# Side-chain swaps in a minibinder against a YfiR family protein

The target was a YfiR family protein from Pseudomonadota.

Target sequence: MKHRAPRTGPSLLLRLRRCGLAFLVAGVMPLHAAPPGELEAKIKAAYVFHIIKFVDWPNLPADTLHLCVAGSDGVTLLLGDLAGKQIKDRALKVDNDGSFDPSQCQVLYLGRPDRRWPELQAKLRGQAVLTVSDQDGFARGGGIVGLYPEGGKIKLEINPDAARSANLRISAKLLELARTVP

Starting binder sequence: MKRLIEFIKEKNPKTEEEREEVAQEYRKEFPDDEDADNVEGLLGVAAFAQALGDDNAAEFFEEQ

A model of the two together, with the target as the first chain:
């Protein structure tokens, strides 16, 4: 009358060691969501700069492109250095002090940690504002251009319906380089 | 950063295969360079600008 179930043999213990090894490898990957290193932030800011060159604001009469910056991270700091640079026939004006008027923006960059995207999205409805962020799922959440890491590179995700709703024209070349959301 | 940017401009890689070779060559030639950890990122910017037809892929990184 003994409840005798054989315990697992040494081979099961060996398989658990292999599974533990896989967890150790995964645990070695960078864990913290700290701000990107100085070089990574420069790379992301460079992507933003080049992206702006390949978007068209068909109804914009001014000689100035207003880049509004929300949040505070390494990228947002570096975007301030773009002030006065020429993009086509327009000079960049950068508003990164947190008090910008959304109706004046042609580009809005949302840095981390900024949770205001749903509120800003509602305020920007129908306005010709190129929205850009490296926040997770930004393009899927109604933003226009999301930056995401893949294979040691920065990749783009673009929401073409969001761009069309904003009356923005994204170049075909830029669209070809991005993953598009449905 | 300046050295890595100039290295990429000199090598002027046009394909992903060539970019991988440039990354390996930079790491081998300058193994103690802090920028070596980000060589793929800068090559990615250069490839992105090239694919767009941007005449100055390094413009953001240029001083003044």
């Amino acid at each position: 009358m003994k409840h005798r179930a054989p315990r697992t043999g040494p081979s099961l213990l060996l398989r658990l060691r292999r599974c533990g090894l896989a967890f150790l490898v995964a645990g070695v990957m960078p864990l913290h969501a700290a701000p990107p290193g100085e070089l990574e932030a420069k790379i992301k800011a460079a992507y933003v700069f080049h992206i702006i060159k390949f978007v068209d604001w068909p109804n914009l009469p001014a000689d100035t492109l207003h880049l509004c910056v929300a949040g505070s991270d390494g990228v947002t700091l570096l975007l301030g250095d773009l002030a006065g640079k020429q993009i086509k026939d327009r000079a960049l004006k950068v508003d990164n002090d947190g008090s910008f008027d959304p109706s004046q923006c042609q580009v809005l960059y949302l840095g981390r940690p900024d949770r205001r995207w749903p509120e800003l999205q509602a305020k920007l409805r129908g306005q010709a504002v190129l929205t850009v962020s490296d926040q997770d799922g930004f393009a899927r959440g109604g933003g226009i251009v999301g930056l995401y890491p893949e294979g040691g590179k920065i990749k783009l995700e673009i929401n073409p319906d969001a761009a069309r709703s904003a009356n923005l024209r994204i170049s075909a070349k830029l669209l070809e380089l991005a993953r598009t959301v449905p | 950063m300046k050295r890595l940017i100039e290295f990429i401009k000199e090598k002027n890689p046009k394909t992903e295969e060539e970019r991988e070779e440039v990354a390996q060559e930079y790491r081998k030639e300058f193994p103690d360079d802090e920028d070596a950890d980000n060589v793929e990122g800068l090559l990615g910017v250069a490839a992105f600008a090239q694919a767009l037809g941007d005449d100055n892929a390094a413009e953001f990184f240029e001083e003044q």

All structures and effects on binding described here were computed predictions, and none was measured.

## 1. L52V

By the model's reckoning, the L52V candidate was a weaker binder than the running best, at this point the starting design. L52, in the binder's third helix, had nestled among the target's F54, K173, L174 and L177. With valine, the binder could not be placed reliably. Valine is shorter and branches close to the backbone, so it probably could not reach as far into this largely hydrophobic patch. Leucine stayed.

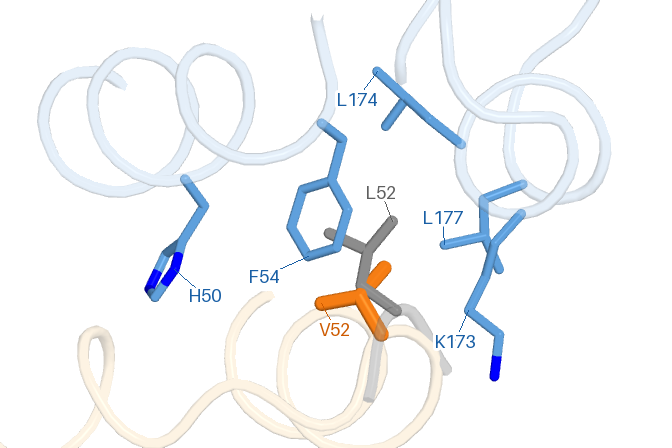
Close-up of L52V near target H50, F54, K173, L174 and L177, with the old side chain gray, the new one orange and the target's residues blue. Throughout, dashed lines are the polar contacts of just the one model drawn; the text follows the consensus of the predictions, so the two can differ.

## 2. A51V

For A51V, the computational call was weakened binding relative to the running best. The neighboring binder residue A51 had rested its methyl group against target L177, and the valine candidate had no dependable docked position. The extra bulk may have fitted poorly, and valine also favors a helix less than alanine does. The swap was dropped.

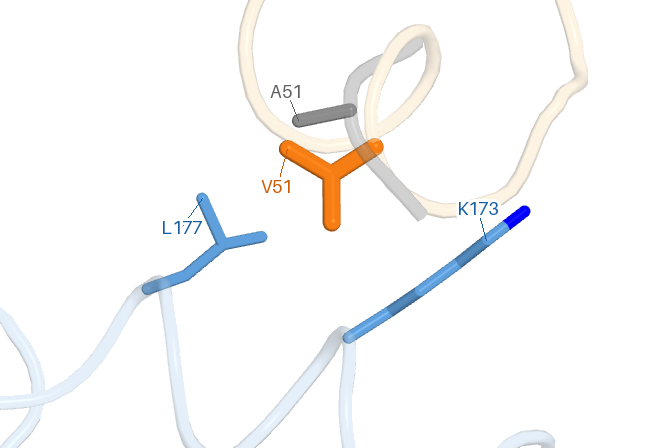
A51V laid onto the earlier design's pose, beside target K173 and L177.

## 3. L52Y

L52Y was predicted to make the binder looser than the running best. Leucine's contacts with target F54, K173, L174 and L177 gave way to an uncertain placement of the whole binder. Since a smaller side chain and a larger, aromatic one had both fared worse, the patch seemed to favor leucine's particular shape. L52 was retained.

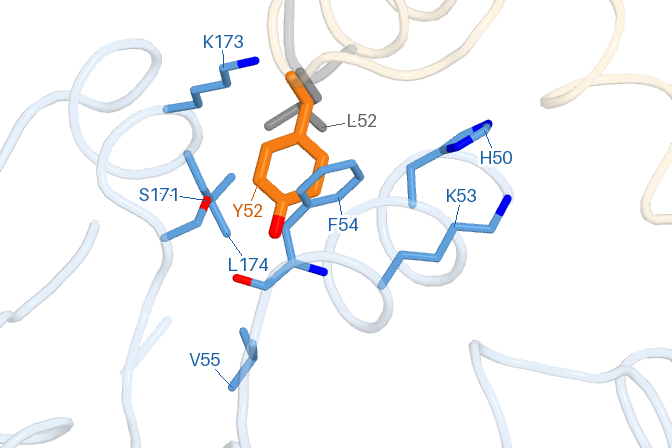
L52Y laid onto the earlier design's pose, with target residues including F54, K173 and L174.

## 4. D54S

The model rated the D54S candidate a weaker binder than the running best. D54, in the loop after the binder's third helix, had formed a hydrogen bond to target H50 and a salt bridge with K53, while leaning on F54. No reliable complex emerged with serine. Its short, neutral side chain cannot form a salt bridge, which plausibly explained the loss. Aspartate stayed.

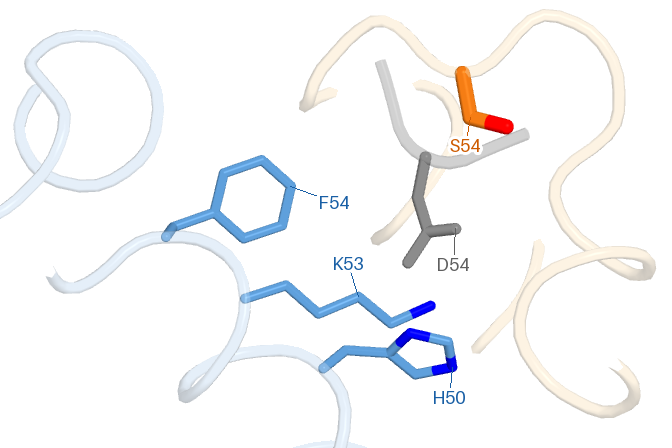
Close-up of D54S with target H50, K53 and F54.

## 5. D35N, V45S and L52W

With D35N, V45S and L52W together, predicted binding weakened relative to the running best. All lay in the binder's third helix. D35 had grazed target L39, V45 had sat against I43, A46 and Y47, and L52 had filled the patch around F54 and L174. The candidate's placement was uncertain. Serine's polarity or tryptophan's bulk could have been responsible, but no swap was isolated and none was kept.

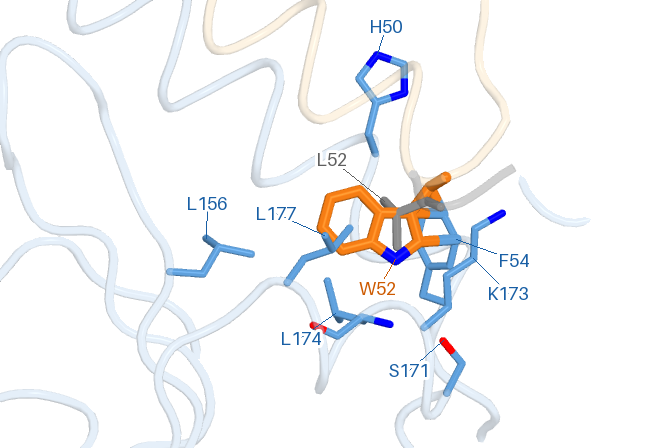
Close-up of L52W with target residues including F54, K173, L174 and L177.

## 6. L42A

L42A was expected to leave the binder about as tight as the running best. The binder's L42, in the third helix, had lain against target I43, which alanine only brushed. Most of that hydrophobic contact was apparently dispensable. With no clear gain, the running best kept its leucine.

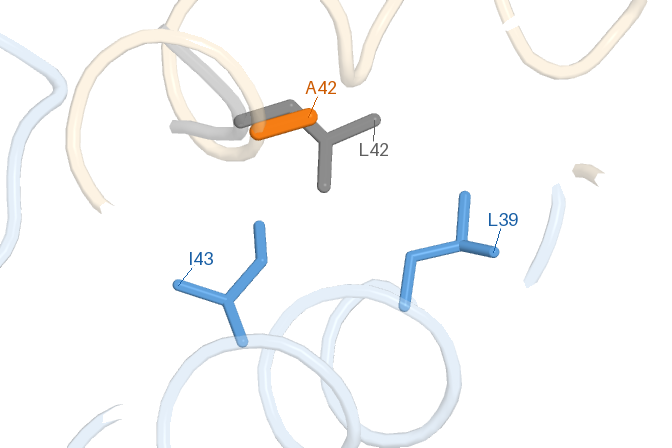
Close-up of L42A beside target L39 and I43.

## 7. F48G

In the model's estimate, the F48G candidate bound more weakly than the running best. From the binder's third helix, F48 had reached into a pocket lined by target Y47, H50, I51, L156, L174 and L177. The glycine candidate found no trustworthy pose. Removing the ring presumably left the pocket empty, and glycine may also have loosened the helix. F48 stayed.

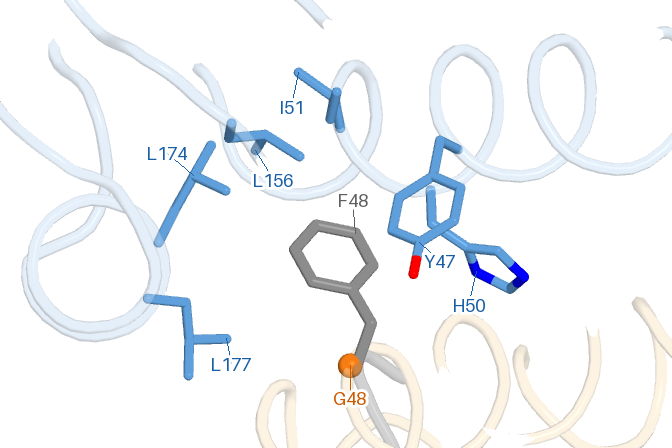
F48G laid onto the earlier design's pose, among target Y47, H50, I51, L156, L174 and L177.

## 8. N38G

For N38G, the computed verdict was improved binding relative to the running best. N38, early in the binder's third helix, had pressed against target L39, whereas glycine only skimmed L39 and I43. Removing a polar amide from beside these hydrophobic residues may have helped, or the helix may have settled more comfortably. This candidate became the running best.

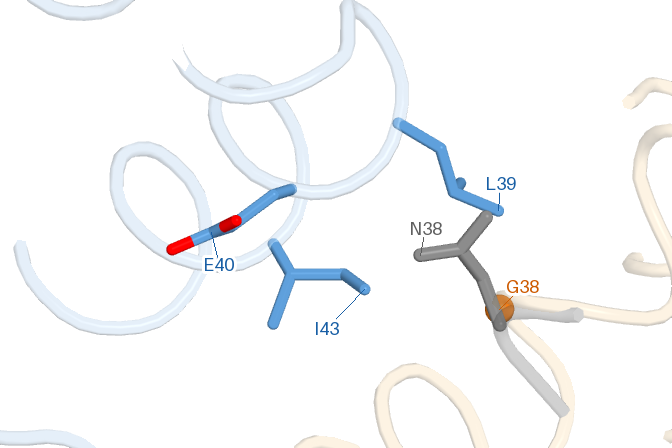
Close-up of N38G near target L39, E40 and I43.

## 9. L42E

L42E was predicted to make the binder far looser than the running best. The binder's L42 had contacted target I43, and with glutamate no credible docking remained. Because alanine had been tolerated here, losing leucine was unlikely to be the whole problem. More probably, a negative charge sat badly against the hydrophobic isoleucine. The swap was discarded.

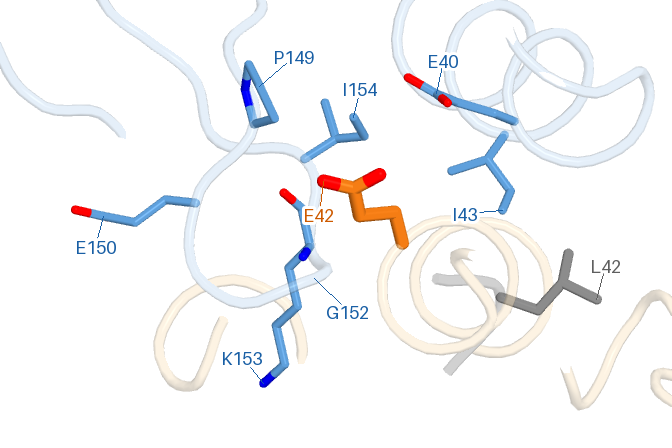
L42E laid onto the earlier design's pose, with target residues including E40, I43, E150 and K153.

## 10. E59D

By the model's reckoning, the E59D candidate was about as good a binder as the running best. E59, in the binder's fourth helix, had lain against target F49 and formed a salt bridge with K53. The shorter aspartate lost the bridge and only grazed F49 and K85. Elsewhere, the binder's A57 lost its backbone hydrogen bond to target H50, while D35 moved against target L39. This salt bridge therefore seemed less important than that of D54. E59 remained.

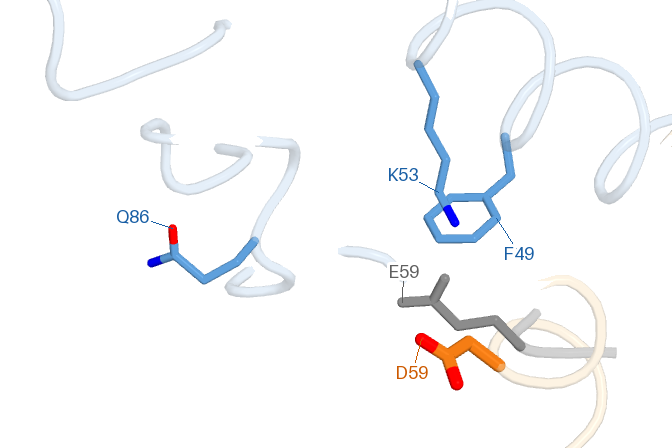
Close-up of E59D with target F49, K53 and Q86.

## 11. A58L

With A58L, predicted binding improved relative to the running best. Position 58, in the binder's fourth helix, made no lasting contact with the target as either alanine or leucine, so the contacts did not explain the gain. Better packing within the binder was one possibility. L58 joined G38 in the new running best.

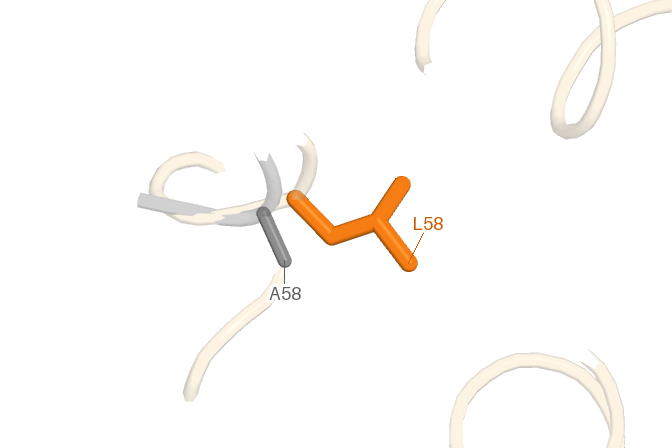
Close-up of A58L, with no target residue near enough to be drawn.

## 12. V45Y, A57R and F60W

Together, V45Y, A57R and F60W were expected to make the binder neither clearly tighter nor looser than the running best. The binder's Y45 kept valine's contacts with target A46 and Y47, including a backbone hydrogen bond to Y47, and added packing and a hydrogen bond with H50. In the binder's loop, R57 gave up alanine's backbone hydrogen bond to H50. In the fourth helix, W60 kept target A45, A46 and L82 but traded F49 for K42 and K85.

Elsewhere, the binder's D54 gained packing with target H50 and F61 with L39, while F48 lost I51 and E59 lost both F49 and the K53 salt bridge. Gains and losses may have cancelled. None of the swaps was carried forward.

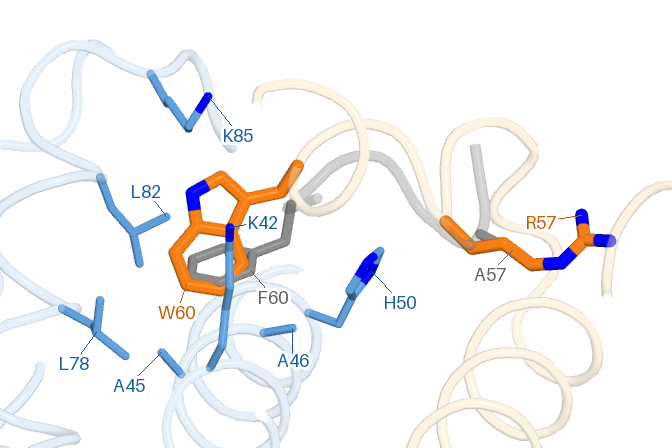
Close-up of F60W and A57R with target K42, A45, A46, H50, L78, L82 and K85.

## 13. F60W

On its own, F60W gave a weaker binder than the running best, according to the model. The binder's F60 had fitted against target A45, A46, F49 and L82. Tryptophan again lost F49, this time reaching L78 and D81 and donating a hydrogen bond to the backbone of K42. The larger ring probably suited this site less well, a cost that the accompanying swaps may have offset in the previous candidate. F60 stayed.

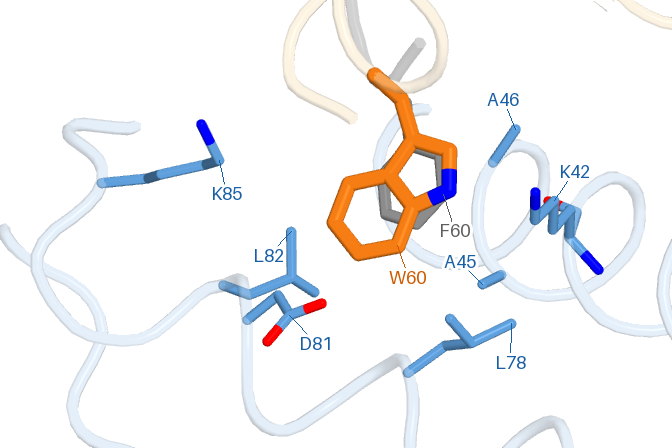
Close-up of F60W with target K42, A45, A46, L78, D81, L82 and K85.

## 14. N56Q

For N56Q, the computational call was weakened binding relative to the running best. This residue lay in the loop between the binder's third and fourth helices, and both amides made only glancing contact with target H50. The contacts offered no explanation, although asparagine often supports turns better than glutamine. N56 was retained.

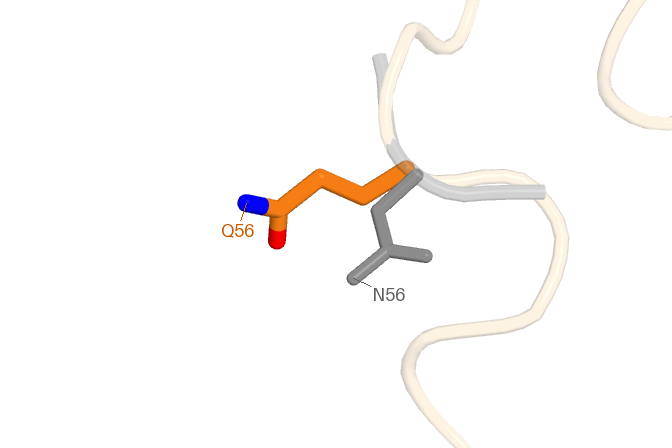
Close-up of N56Q, with no target residue near enough to be drawn.

## 15. A46I

A46I was predicted to make the binder tighter than the running best. The binder's position 46, in the third helix, had no persistent target contact before or after. However, its D35 now rested against target L39 and its V45 against I43. Isoleucine may have acted indirectly, adjusting how the helix was supported and presented. I46 was carried into the new running best.

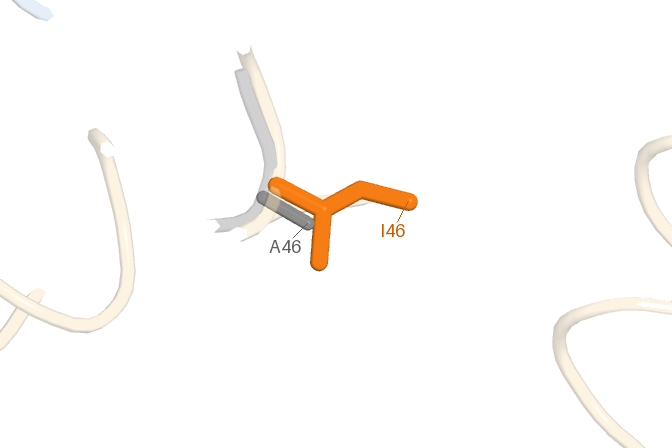
Close-up of A46I, with no target residue near enough to be drawn.

## 16. V45Y, F48M and A49I

The model judged the candidate with V45Y, F48M and A49I a far weaker binder than the running best. Along the binder's third helix, V45 had met target I43, A46 and Y47, F48 had occupied the pocket beside Y47 and L174, and A49 had touched H50. The altered binder could not be docked with confidence. Y45 had been tolerated in another combination, which cast suspicion on the lost F48 ring or on crowding at position 49, without establishing either. All were dropped.

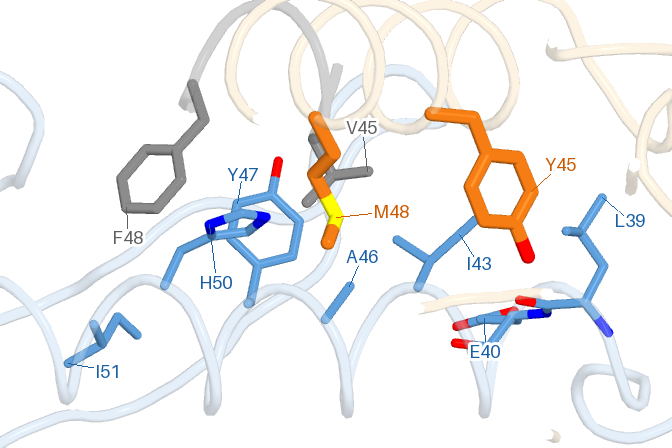
F48M and V45Y laid onto the earlier design's pose, with target residues including I43, A46, Y47, H50 and I51.

## 17. K28E, E40D and G41A

With K28E, E40D and G41A, computed binding improved relative to the running best. Position 28, in the binder's second helix, stayed clear of the target. In the third helix, the binder's E40 had only brushed target G152 and K153, whereas D40 settled against K153. A41 preserved glycine's backbone-to-backbone hydrogen bond with G152, and the binder's D54 gained packing against target H50.

An acid close to a lysine and a helix-favoring alanine were both plausible benefits, but the credit could not be divided. All three swaps entered the running best.

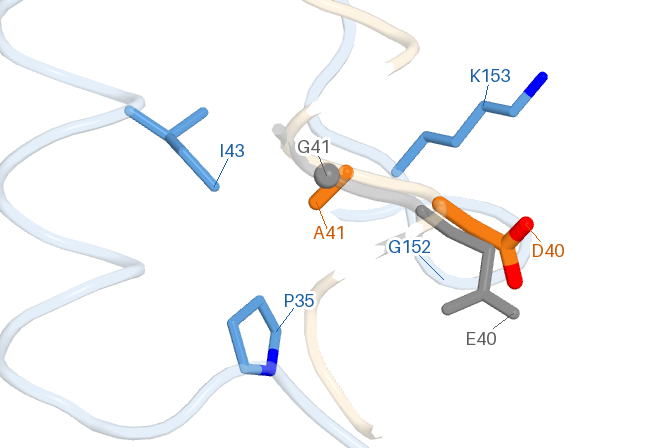
Close-up of G41A and E40D with target P35, I43, G152 and K153.

## 18. A51W

A51W was expected to make the binder looser than the running best. Like alanine, the binder's W51 lay against target L177, and it added a backbone hydrogen bond to K173, so lost contacts did not account for the result. Since valine had also fared worse, this position seemed to prefer a small side chain. A51 stayed.

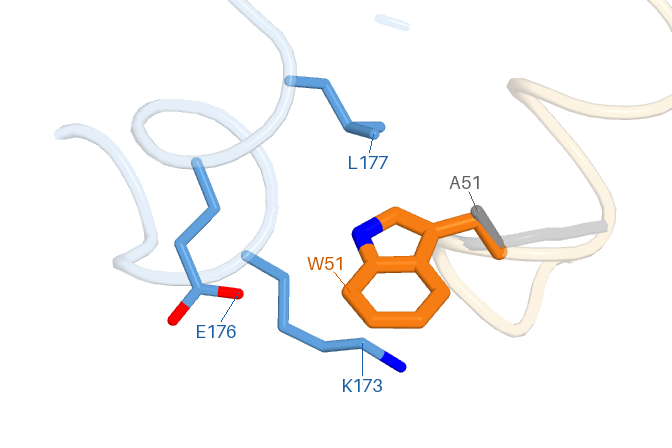
Close-up of A51W with target K173, E176 and L177.

## The overall best design

The best design was candidate 17, which carried K28E, N38G, E40D, G41A, A46I and A58L. It was predicted to bind far better than the starting design, with a confidently modelled interface.

Final binder sequence: MKRLIEFIKEKNPKTEEEREEVAQEYREEFPDDEDADGVDALLGVIAFAQALGDDNALEFFEEQ

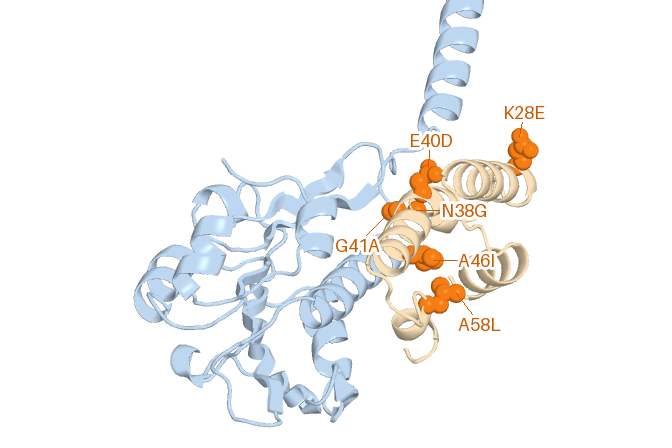
The whole final complex, with the target pale blue, the binder pale orange and the side chains that differ from the start as orange spheres.

## What this target wanted from a binder

The predictions favored keeping the hydrophobic center intact: phenylalanine at binder position 48 in the pocket around target Y47, I51 and L174, leucine at 52 against F54 and L177, and a small alanine at 51. In the fourth helix, phenylalanine suited position 60, against target A45, A46, F49 and L82. The binder's V45 and F61 extended this surface over target I43 and A46, although F61 was never varied.

Among the polar contacts, the predictions favored aspartate at binder position 54, paired with target H50 and K53, while the salt bridge from E59 appeared dispensable. The binder's E16 and D40 met target K153, and the backbone at position 41 bonded to G152. The predicted gains came around this center, from glycine at 38, larger hydrophobic residues at 46 and 58 that made no lasting target contact, and the combined swaps at 28, 40 and 41.

Above all, the predictions argued against a negative charge at binder position 42. They also disfavored stripping F48, resizing L52, enlarging A51, removing the charge of D54, lengthening N56 and introducing tryptophan alone at 60.